# A Minibinder Interface on a Bacterial Hemerythrin-like Domain

## The target site

One histidine stood out in the site studied here. It was the only one there, and it could offer a binder both a flat aromatic ring and a polar edge. It belonged to a bacterial protein annotated as a hemerythrin-like domain-containing protein. Around it lay methionines, glutamines and a lysine on helices, with a glycine-rich loop close by.

The binder was a 63-residue minibinder, altered a few residues at a time. Each variant was built on the current lead, the best design up to that point. All structures were predicted, and every change in binding came from a computational model that scored those predicted interfaces; nothing was measured.

Target sequence: MSDPSQGLKEFFTLEHRQCDGKWAEVESAVGAGAADAVATSWSAFQSDLQKHLRMEEEVLFPAFEQATGMTEGGPTFVMRSEHEQMRGLLEQMGAAADGGEHEELIDLGDTLLMLIQQHNQKEEHMLYPMAEQALAADWTKIRERLAEY

Starting binder sequence: QEEKDYKLYNIAIKLFKKLSDDDEKSDKFIEKIDELVEKDGSPETIRKAMQAIFRFFLRQFRV

The predicted pose of the binder on its target:
Amino acid sequence: MSDPSQGLKEFFTLEHRQCDGKWAEVESAVGAGAADAVATSWSAFQSDLQKHLRMEEEVLFPAFEQATGMTEGGPTFVMRSEHEQMRGLLEQMGAAADGGEHEELIDLGDTLLMLIQQHNQKEEHMLYPMAEQALAADWTKIRERLAEY
Amino acid sequence: QEEKDYKLYNIAIKLFKKLSDDDEKSDKFIEKIDELVEKDGSPETIRKAMQAIFRFFLRQFRV
């Protein structure tokens, strides 16, 4: 268990920063020409990002939707759609990484990073503050579920 | 129930205003949304108002 005073917004914002750091490691490995490091860092980044998306889709978004009554017309519907766009890019990047196509990996990664940055801004500035207020009474229980990932 | 819905709505409005400072277009949008909620404060109208706020805000990040 980390910091018990950590709120929902801080928890998920830190997740975003950790994923950002993992991608920077991929970029560094490609820039250094270190093929083994590219494979390792790509695997770690892809795993971390997919975990983050699942935490949101399986725990955060359903709790928010239930608490607010907002579904297809609300922000989580848009976030889920953007997650699927990310997964599409991740599949192409995985193929590039597997084939040793590191220039393609970085080019696709630049596209993914732009999508992530816009996506994260919406979450960090609107969705997470709203969810923190809407789910305040449930946060301790939600945090325990998130720790299982 | 209705009290919780209004509380969440007010939070959404405060967050939107904080992120959209001094924009005449945003101010007029919020005035229209507040007017609708005042006219019909049903849970359905409040939910639709919050959704409209989120959609308006989300468009600001599509630059």
């Amino acid at each position: 268990m980390s910091d018990p005073s950590q709120g929902l917004k801080e928890f998920f914002t830190l997740e975003h920063r950790q994923c950002d750091g993992k991608w920077a490691e991929v970029e560094s490995a490609v820039g250094a020409g270190a093929a083994d490091a590219v494979a390792t860092s790509w695997s770690a980044f892809q795993s971390d990002l997919q975990k983050h998306l699942r935490m949101e889709e399986e725990v955060l978004f359903p709790a928010f939707e239930q608490a607010t009554g907002m579904t297809e017309g609300g922000p989580t519907f848009v976030m889920r759609s953007e997650h699927e766009q990310m997964r599409g890019l991740l599949e192409q990047m995985g193929a590039a990484a597997d084939g040793g196509e590191h220039e393609e990996l970085i080019d696709l990664g630049d596209t993914l990073l732009m999508l992530i940055q816009q996506h994260n801004q919406k979450e960090e500035h609107m969705l997470y503050p709203m969810a923190e207020q809407a789910l305040a009474a449930d946060w301790t229980k939600i945090r325990e579920r998130l720790a299982e990932y | 129930q209705e009290e919780k819905d209004y509380k969440l709505y007010n939070i959404a409005i405060k967050l939107f205003k904080k992120l959209s400072d001094d924009d005449e277009k945003s101010d007029k949008f919020i005035e229209k949304i507040d007017e609708l909620v005042e006219k019909d404060g049903s849970p359905e109208t409040i939910r639709k108002a919050m959704q409209a706020i989120f959609r308006f805000f989300l468009r600001q990040f599509r630059v």

The histidine is His125. Its helix also supplied Gln118, Gln121, Lys122, Met126, Met130, Gln133 and Ala134. A second stretch of the site ran from Thr68 through the loop residues Gly69, Met70, Glu72, Gly73 and Gly74 to Pro75, Val78, Met79 and Glu82. For the starting binder, the model found no placement on the target that could be trusted.

## Thr68 and the Lys122–Met130 face

The first variant carried D5L/F57Y, in helices 1 and 3 of the binder. Its predicted affinity, set against the starting design, came out far ahead, and it became the current lead. No earlier contacts were available for comparison. In the new pose Leu5 lay against target Thr68, while Tyr57 covered Lys122 and Met126. Replacing a charged side chain with an apolar one at position 5 may have helped, but the two mutations were not separated.

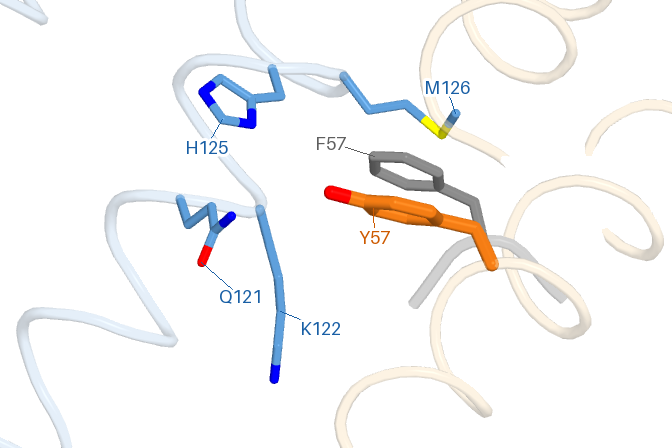
Close-up of F57Y, with the old side chain in gray, the new one in orange and target residues Gln121, Lys122, His125 and Met126 in blue. Throughout, dashed lines are the polar contacts of just the one model drawn; only those that persist from model to model count as bonds in the text.

The next variant combined A12Y/F16S, both in helix 1. The predicted consequence was strongly weakened binding, and the lead was kept. Ala12 had rested against target Met130, and Phe16 had made only slight contact with Met126. With both residues changed, the model no longer gave a trustworthy pose, so no new contacts could be read. Tyrosine is much bulkier than alanine and may not have fitted near Met130, although the loss of Phe16 could also have contributed.

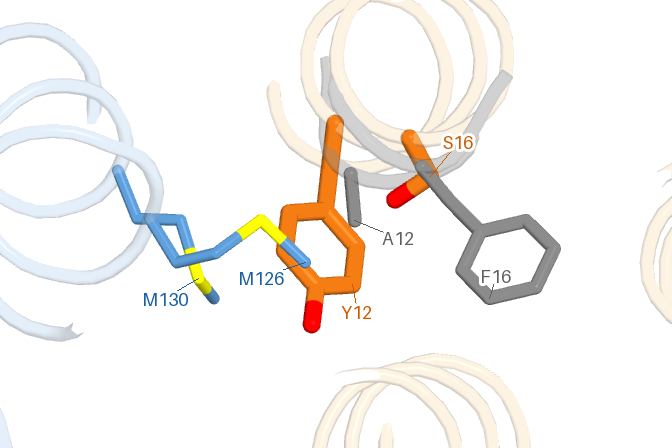
Close-up of A12Y and F16S, with target residues Met126 and Met130.

L5Y/F61D followed, in helices 1 and 3. The model suggested that this pair left affinity for the target far lower than before, and it was not carried forward. Tyr5 made only light contact with Ala67 and Thr68, where Leu5 had packed firmly against Thr68. Phe61 had covered Gln118, Gln121 and Lys122; Asp61 held no steady contact with the target. The side chain of binder Lys4 gained a hydrogen bond to the backbone of Ala67, which evidently did not compensate. A likely reason is that the short, charged aspartate could not replace the broad surface of phenylalanine.

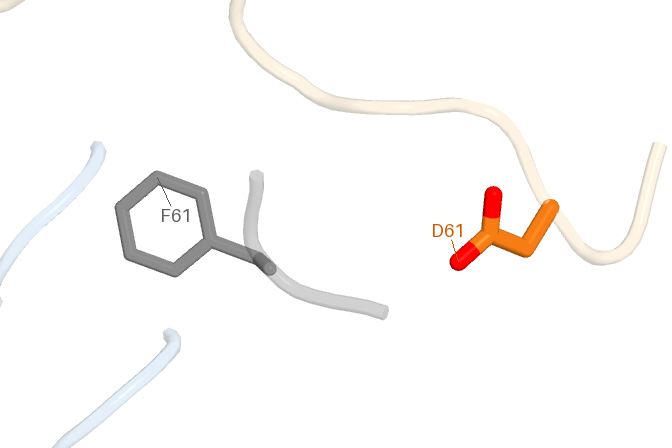
Close-up of F61D, with the old binder laid onto the new pose and no target residue close enough to be drawn.

## Gln133, His125 and Gln118

The I11S/Y57N variant changed one residue in each of the same two helices. Its predicted affinity, set against the current lead, came out behind, so the lead stood. Ser11 exchanged the packing of Ile11 on target Gln133 for a hydrogen bond to that residue. Asn57 kept the contact with Met126 but lost the one with Lys122. Nearby, Leu15 shifted from Met126 to Met130, Leu19 reached Met126, the backbone of Lys7 bonded to Gln133, and Phe61 lost Gln118. Less apolar and aromatic surface probably explains the result, without showing which mutation mattered more.

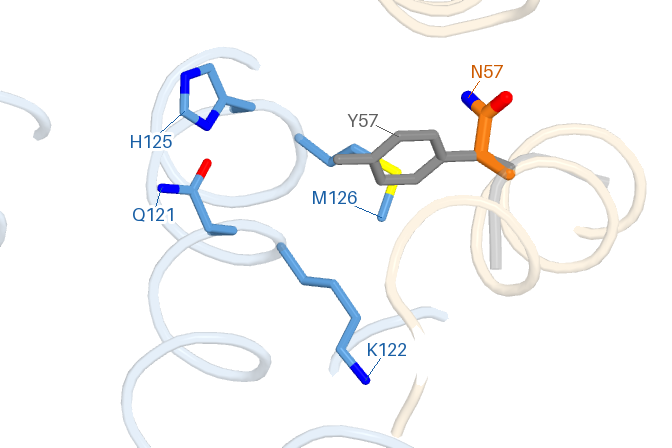
Close-up of Y57N, with target residues Gln121, Lys122, His125 and Met126.

L19Y/F61I again paired helix 1 with helix 3. The predicted consequence was strongly improved binding, and both mutations entered the lead. Tyr19 stayed against His125, as Leu19 had. Ile61 held Gln118 and Lys122 but gave up Gln121. Contacts also appeared at the loop end of the site: Gln51 with Gly74, Phe54 with Met79, and the Arg55 side chain with the backbone of Gly73 through a hydrogen bond. An aromatic ring beside His125 is a plausible source of the gain, but the pair was tested only together.

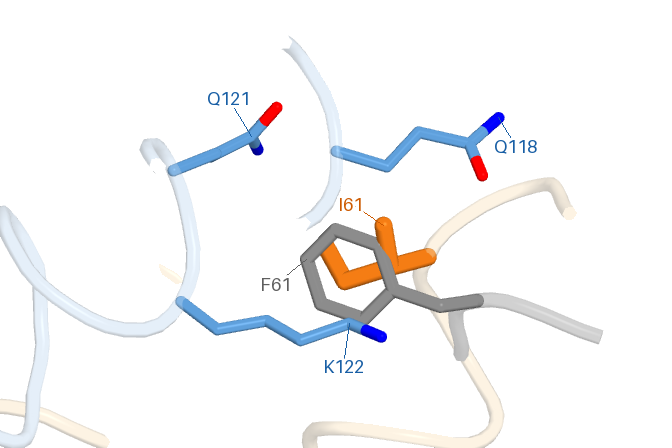
Close-up of F61I, with target residues Gln118, Gln121 and Lys122.

Next came A12N/Y19K, both in helix 1. The model suggested that these mutations left affinity for the target lower than before, and neither was kept. Asn12 still rested on Met130 and Lys19 still lay against His125. Binder Arg62 even gained a salt bridge with target Glu82. The listed contacts therefore do not account for the loss. One possibility is that polar or charged groups suited these positions less well than alanine and tyrosine.

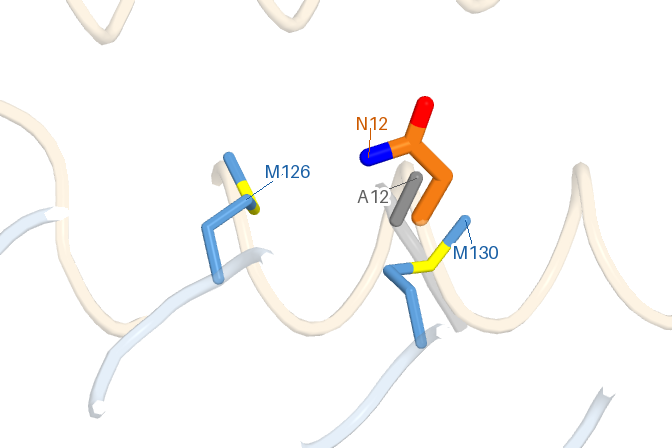
Close-up of A12N, with target residues Met126 and Met130.

## The glycine loop, Val78 and Glu82

The I11V/R55M variant altered helix 1 and the loop-facing part of helix 3. Its predicted affinity, set against the current lead, came out about even, and the lead was unchanged. Val11 remained on Gln133. Met55 lost the hydrogen bond that Arg55 had made to the Gly73 backbone but gained packing on Val78. The side chain of Gln51 now bonded to the Gly73 backbone, and Phe54 exchanged Val78 and Met79 for Phe64 and Met70, while Leu5 lost Thr68. Apolar contact with Val78 may have offset the lost hydrogen bond.

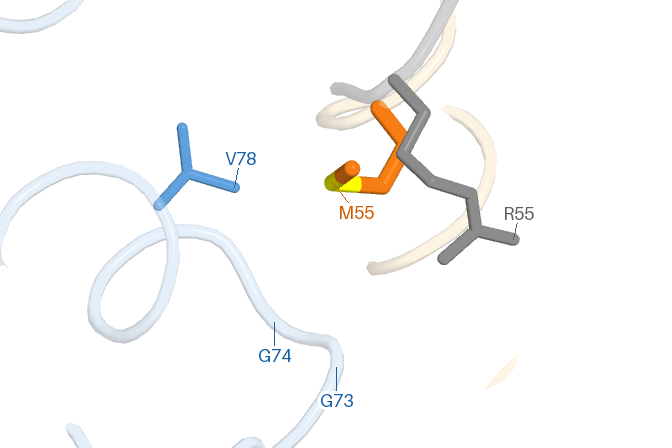
Close-up of R55M, with target residues Gly73, Gly74 and Val78.

L8S/R55Q changed the same two helices. The predicted consequence was severely weakened binding, and the lead was retained. Leu8 had packed against target Met130, Gln133 and Ala134, whereas Ser8 made only faint contact with Met130 and Ala134. Gln55 preserved the hydrogen bond to the Gly73 backbone, though neighbouring Phe54 lost Met79. Serine is small and polar, so the lost apolar surface at position 8 was the likelier cause, although the variant did not isolate it.

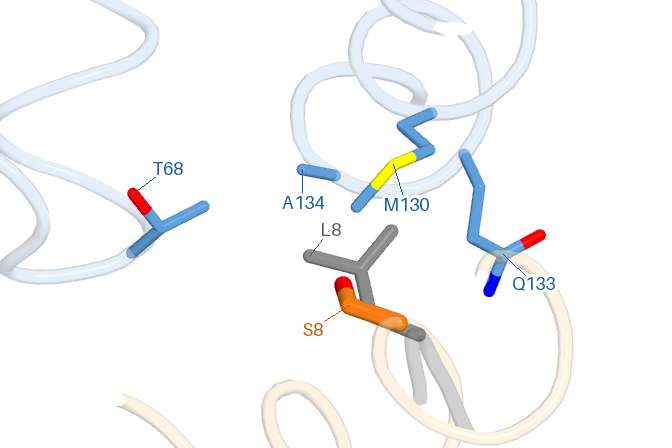
Close-up of L8S, with target residues Thr68, Met130, Gln133 and Ala134.

The Q51N/R62T variant touched helix 3 and the loop after it. The model suggested that affinity stayed roughly where it was, and the lead was not replaced. Gln51 had packed on Met70, Gly73 and Gly74; Asn51 made lighter contacts spread from Met70 to Pro75. At position 62, a hydrogen bond from the arginine backbone to Gln118 gave way to slight contact between threonine and Gln118 and Lys122. Tyr57 gained His125 as Phe54 lost Val78. Asparagine keeps the amide group of glutamine on a shorter side chain, which may be why the exchange was tolerated.

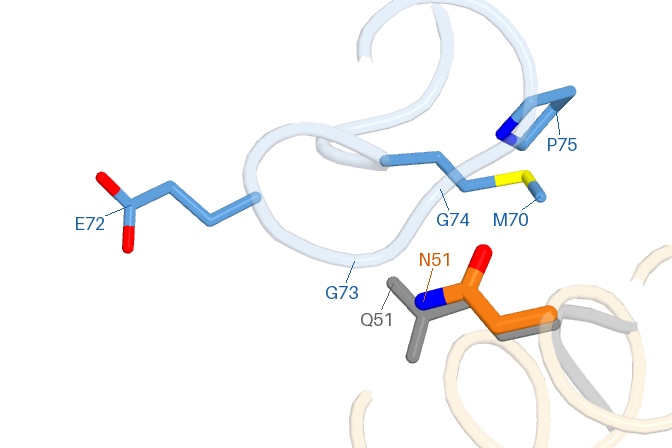
Close-up of Q51N, with target residues Met70, Glu72, Gly73, Gly74 and Pro75.

R55W/L58D placed two new side chains in helix 3. Its predicted affinity, set against the current lead, came out ahead, and the pair was carried forward. Trp55 maintained the side-chain hydrogen bond to the Gly73 backbone and added packing on Val78. Asp58 gave up Leu58's contact with Val78 but formed a salt bridge with Lys122, despite sitting near the like charge of Glu82. Phe54 also gained Lys122, while Tyr57 gained a hydrogen bond to Gln121 and packing on His125. Pairing opposite charges at Lys122 probably helped, but the share due to each mutation remained unknown.

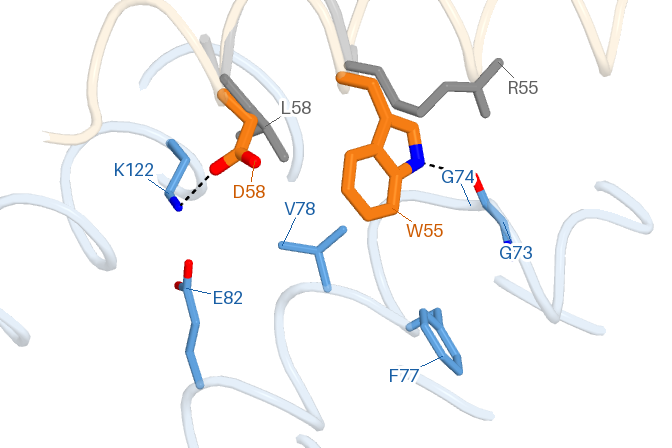
Close-up of L58D and R55W, with target residues Gly73, Gly74, Phe77, Val78, Glu82 and Lys122.

## Met70, Met130 and Gln133

K7R/Q51I altered helix 1 and helix 3. The predicted consequence was essentially preserved binding, so the lead stayed in place. Arg7 touched Gln133 only lightly, where Lys7 had packed on it. Ile51 held Met70 and Gly74 but lost Gly73. The apolar isoleucine may have suited Met70 well enough to stand in for glutamine.

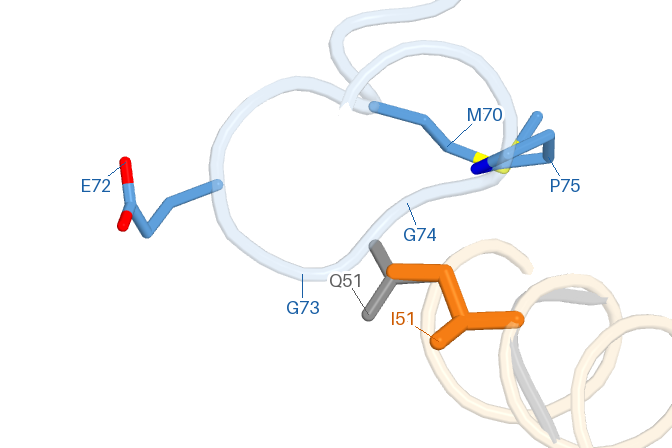
Close-up of Q51I, with target residues Met70, Glu72, Gly73, Gly74 and Pro75.

In the L8V/I11A variant, two apolar residues of helix 1 became smaller ones. The model suggested that affinity for the target remained about where it was, and the lead did not change. Val8 retained Met130, Gln133 and Ala134. Ala11 made only slight contact with Gln133, while Lys4 gained packing on Ala134. Valine is still apolar, which probably explains why position 8 tolerated it.

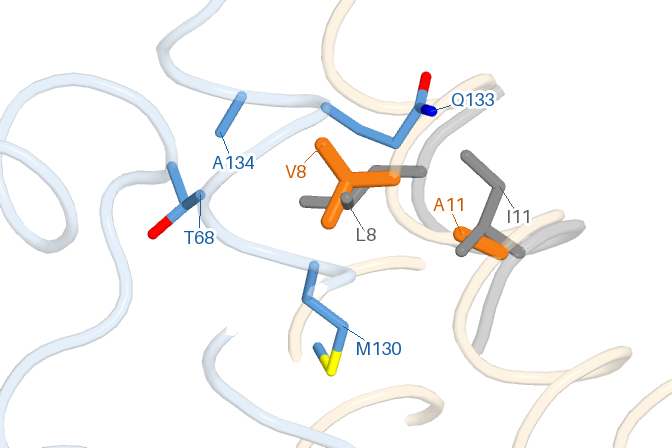
Close-up of L8V and I11A, with target residues Thr68, Met130, Gln133 and Ala134.

K7R returned alongside M50G in helix 3. The predicted affinity of this variant, set against the current lead, came out behind, and neither mutation was adopted. Met50 had bridged target Met70 and Met130; Gly50 made only faint contact with Met70. Arg7 again touched Gln133 lightly, and Leu8 gained Thr68. Since K7R had also been present in a variant that came out even, the lost methionine side chain was the more probable cause.

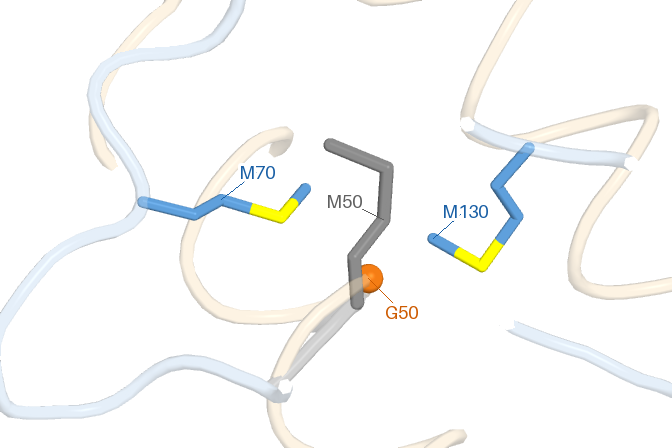
Close-up of M50G, with target residues Met70 and Met130.

K7R/L8V joined two conservative changes in helix 1. The predicted consequence was binding preserved at about the same level, and the lead remained. Arg7 this time packed on Gln133, as lysine had, and Val8 again covered Met130, Gln133 and Ala134. Lys4 gained Ala134 and Ile11 gained Pro129. Retaining the positive charge at position 7 and the apolar character at position 8 plausibly kept the interface intact.

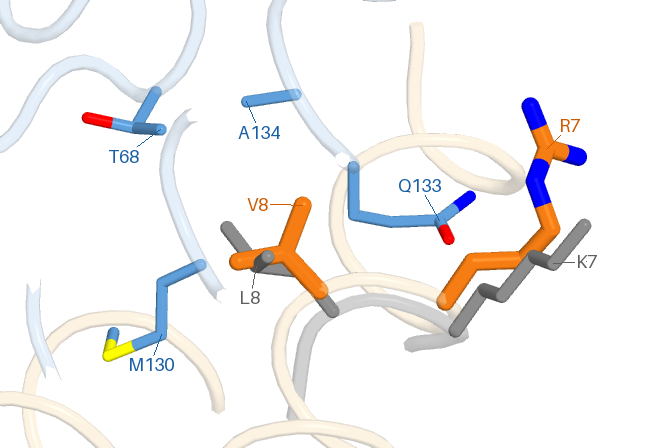
Close-up of L8V and K7R, with target residues Thr68, Met130, Gln133 and Ala134.

## Ala134, Val78 and the His125 region

The K4L/W55L variant made changes at opposite ends of the interface. The model suggested that affinity was left about where it was, and the lead was kept. Lys4 had no steady contact with the target, but Leu4 packed on Ala134. Leu55 lost the tryptophan's hydrogen bond and retained only slight contact with Gly73 and Val78. The new apolar contact at Ala134 may have balanced that loss.

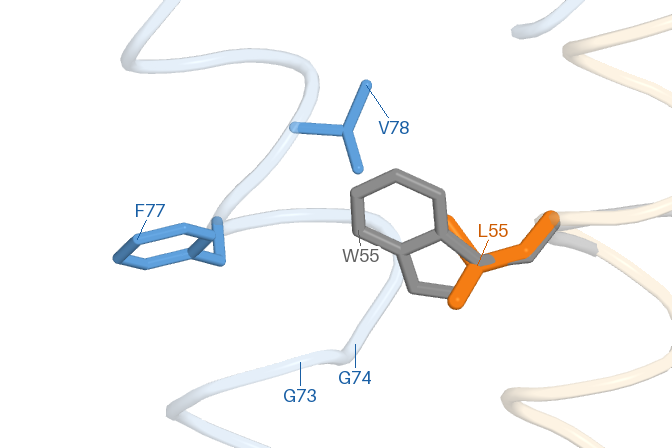
Close-up of W55L, with target residues Gly73, Gly74, Phe77 and Val78.

Q1S/Y57F combined a change in the leading loop with one in helix 3. Its predicted affinity, set against the current lead, came out about even, and the lead stood. Position 1 made no steady contact before or after. Phe57 lost the tyrosine's hydrogen bonds to Gln121 and His125 but still covered Lys122, His125 and Met126, while Trp55 gained packing on Gly73. The aromatic ring therefore seemed to matter more than the hydroxyl group.

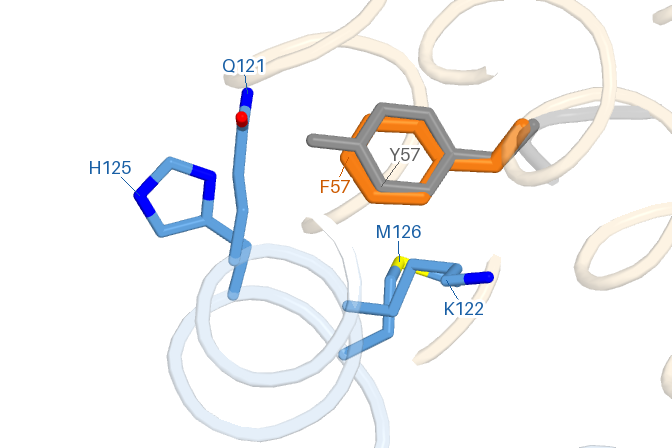
Close-up of Y57F, with target residues Gln121, Lys122, His125 and Met126.

Y19L/I53F came next, in helices 1 and 3. The predicted consequence was weakened binding, and the lead was retained. Leu19 kept His125 and added Met126, while Phe53 touched Met126 as lightly as Ile53 had. Elsewhere, Leu15 lost Met126, Ile61 lost Gln121, and Tyr57 lost its hydrogen bond to Gln121. Loss of the aromatic ring at position 19 may have contributed, but the larger side chain at position 53 could not be excluded.

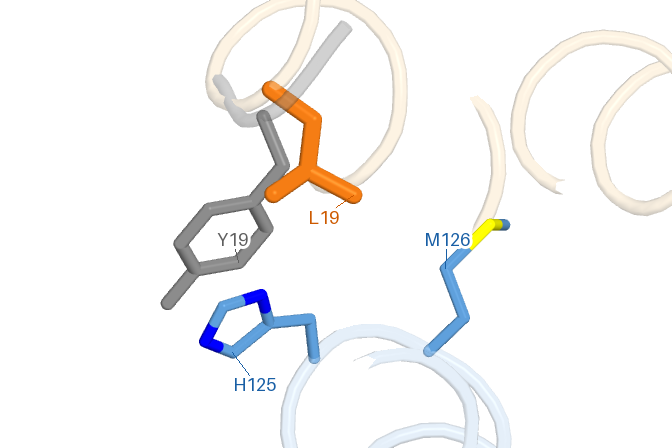
Close-up of Y19L, with target residues His125 and Met126.

The Q1V/Y19R variant again changed the leading loop and helix 1. The model suggested that it left affinity for the target lower than before, and it was not adopted. Val1, like Gln1, made no steady contact, which points towards position 19. Yet Arg19 still packed on His125, so the contacts alone do not explain the drop. A positive charge may simply have suited this place less well than tyrosine's neutral ring.

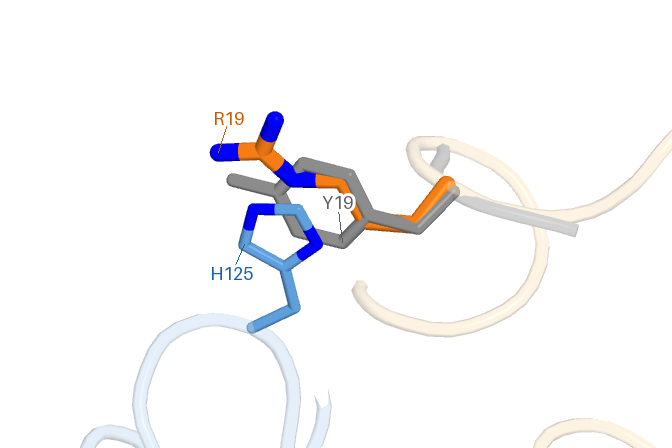
Close-up of Y19R, with target residue His125.

## The complete interface

The best design overall was the lead established by R55W/L58D. It differed from the starting binder by D5L, L19Y, R55W, F57Y, L58D and F61I, and its predicted binding was far better. The model placed it on the target with confidence.

Final binder sequence: QEEKLYKLYNIAIKLFKKYSDDDEKSDKFIEKIDELVEKDGSPETIRKAMQAIFWFYDRQIRV

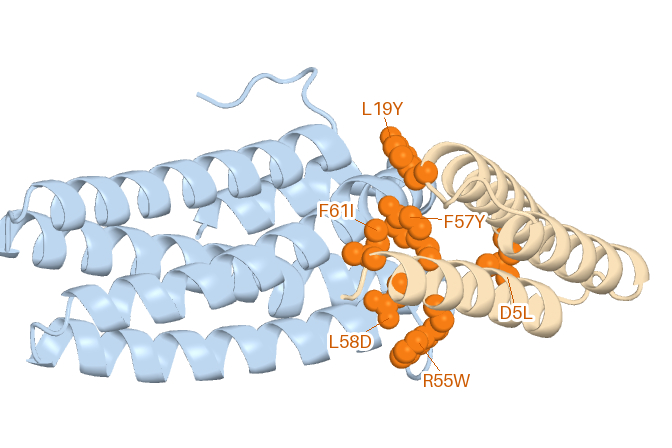
The whole final complex, with the target in pale blue, the binder in pale orange and the side chains that differ from the starting design as orange spheres.

## What this target wants from a binder

The predictions favored two binder helices with mostly apolar and aromatic contact surfaces. In helix 1, position 8 called for an apolar side chain against Met130, Gln133 and Ala134: leucine and valine both served, whereas serine appeared in a much weaker variant. Leucine at position 5 suited Thr68, and small alanine suited position 12 beside Met130. The alternatives tried there did worse, though always with a partner mutation. Position 11 was more tolerant, accepting valine or alanine.

Near His125, tyrosine was the favored residue at position 19. Lysine, leucine and arginine all came with weaker predicted binding, even though each still touched the histidine. Position 57 wanted an aromatic ring, with or without the hydroxyl.

In helix 3, Met50 appeared valuable between Met70 and Met130, while position 51 accepted glutamine, asparagine or isoleucine. Position 55 tolerated several side chains that reached Gly73 or Val78, so tryptophan was not clearly essential. Asp58 offered a salt bridge to Lys122, but its value was never tested alone. Position 61 favored a bulky apolar residue, and aspartate there accompanied a large loss.

The main things to avoid were small polar or charged replacements within the apolar contacts, and judging a mutation by contact alone: several variants kept their contacts and were still predicted to bind less well.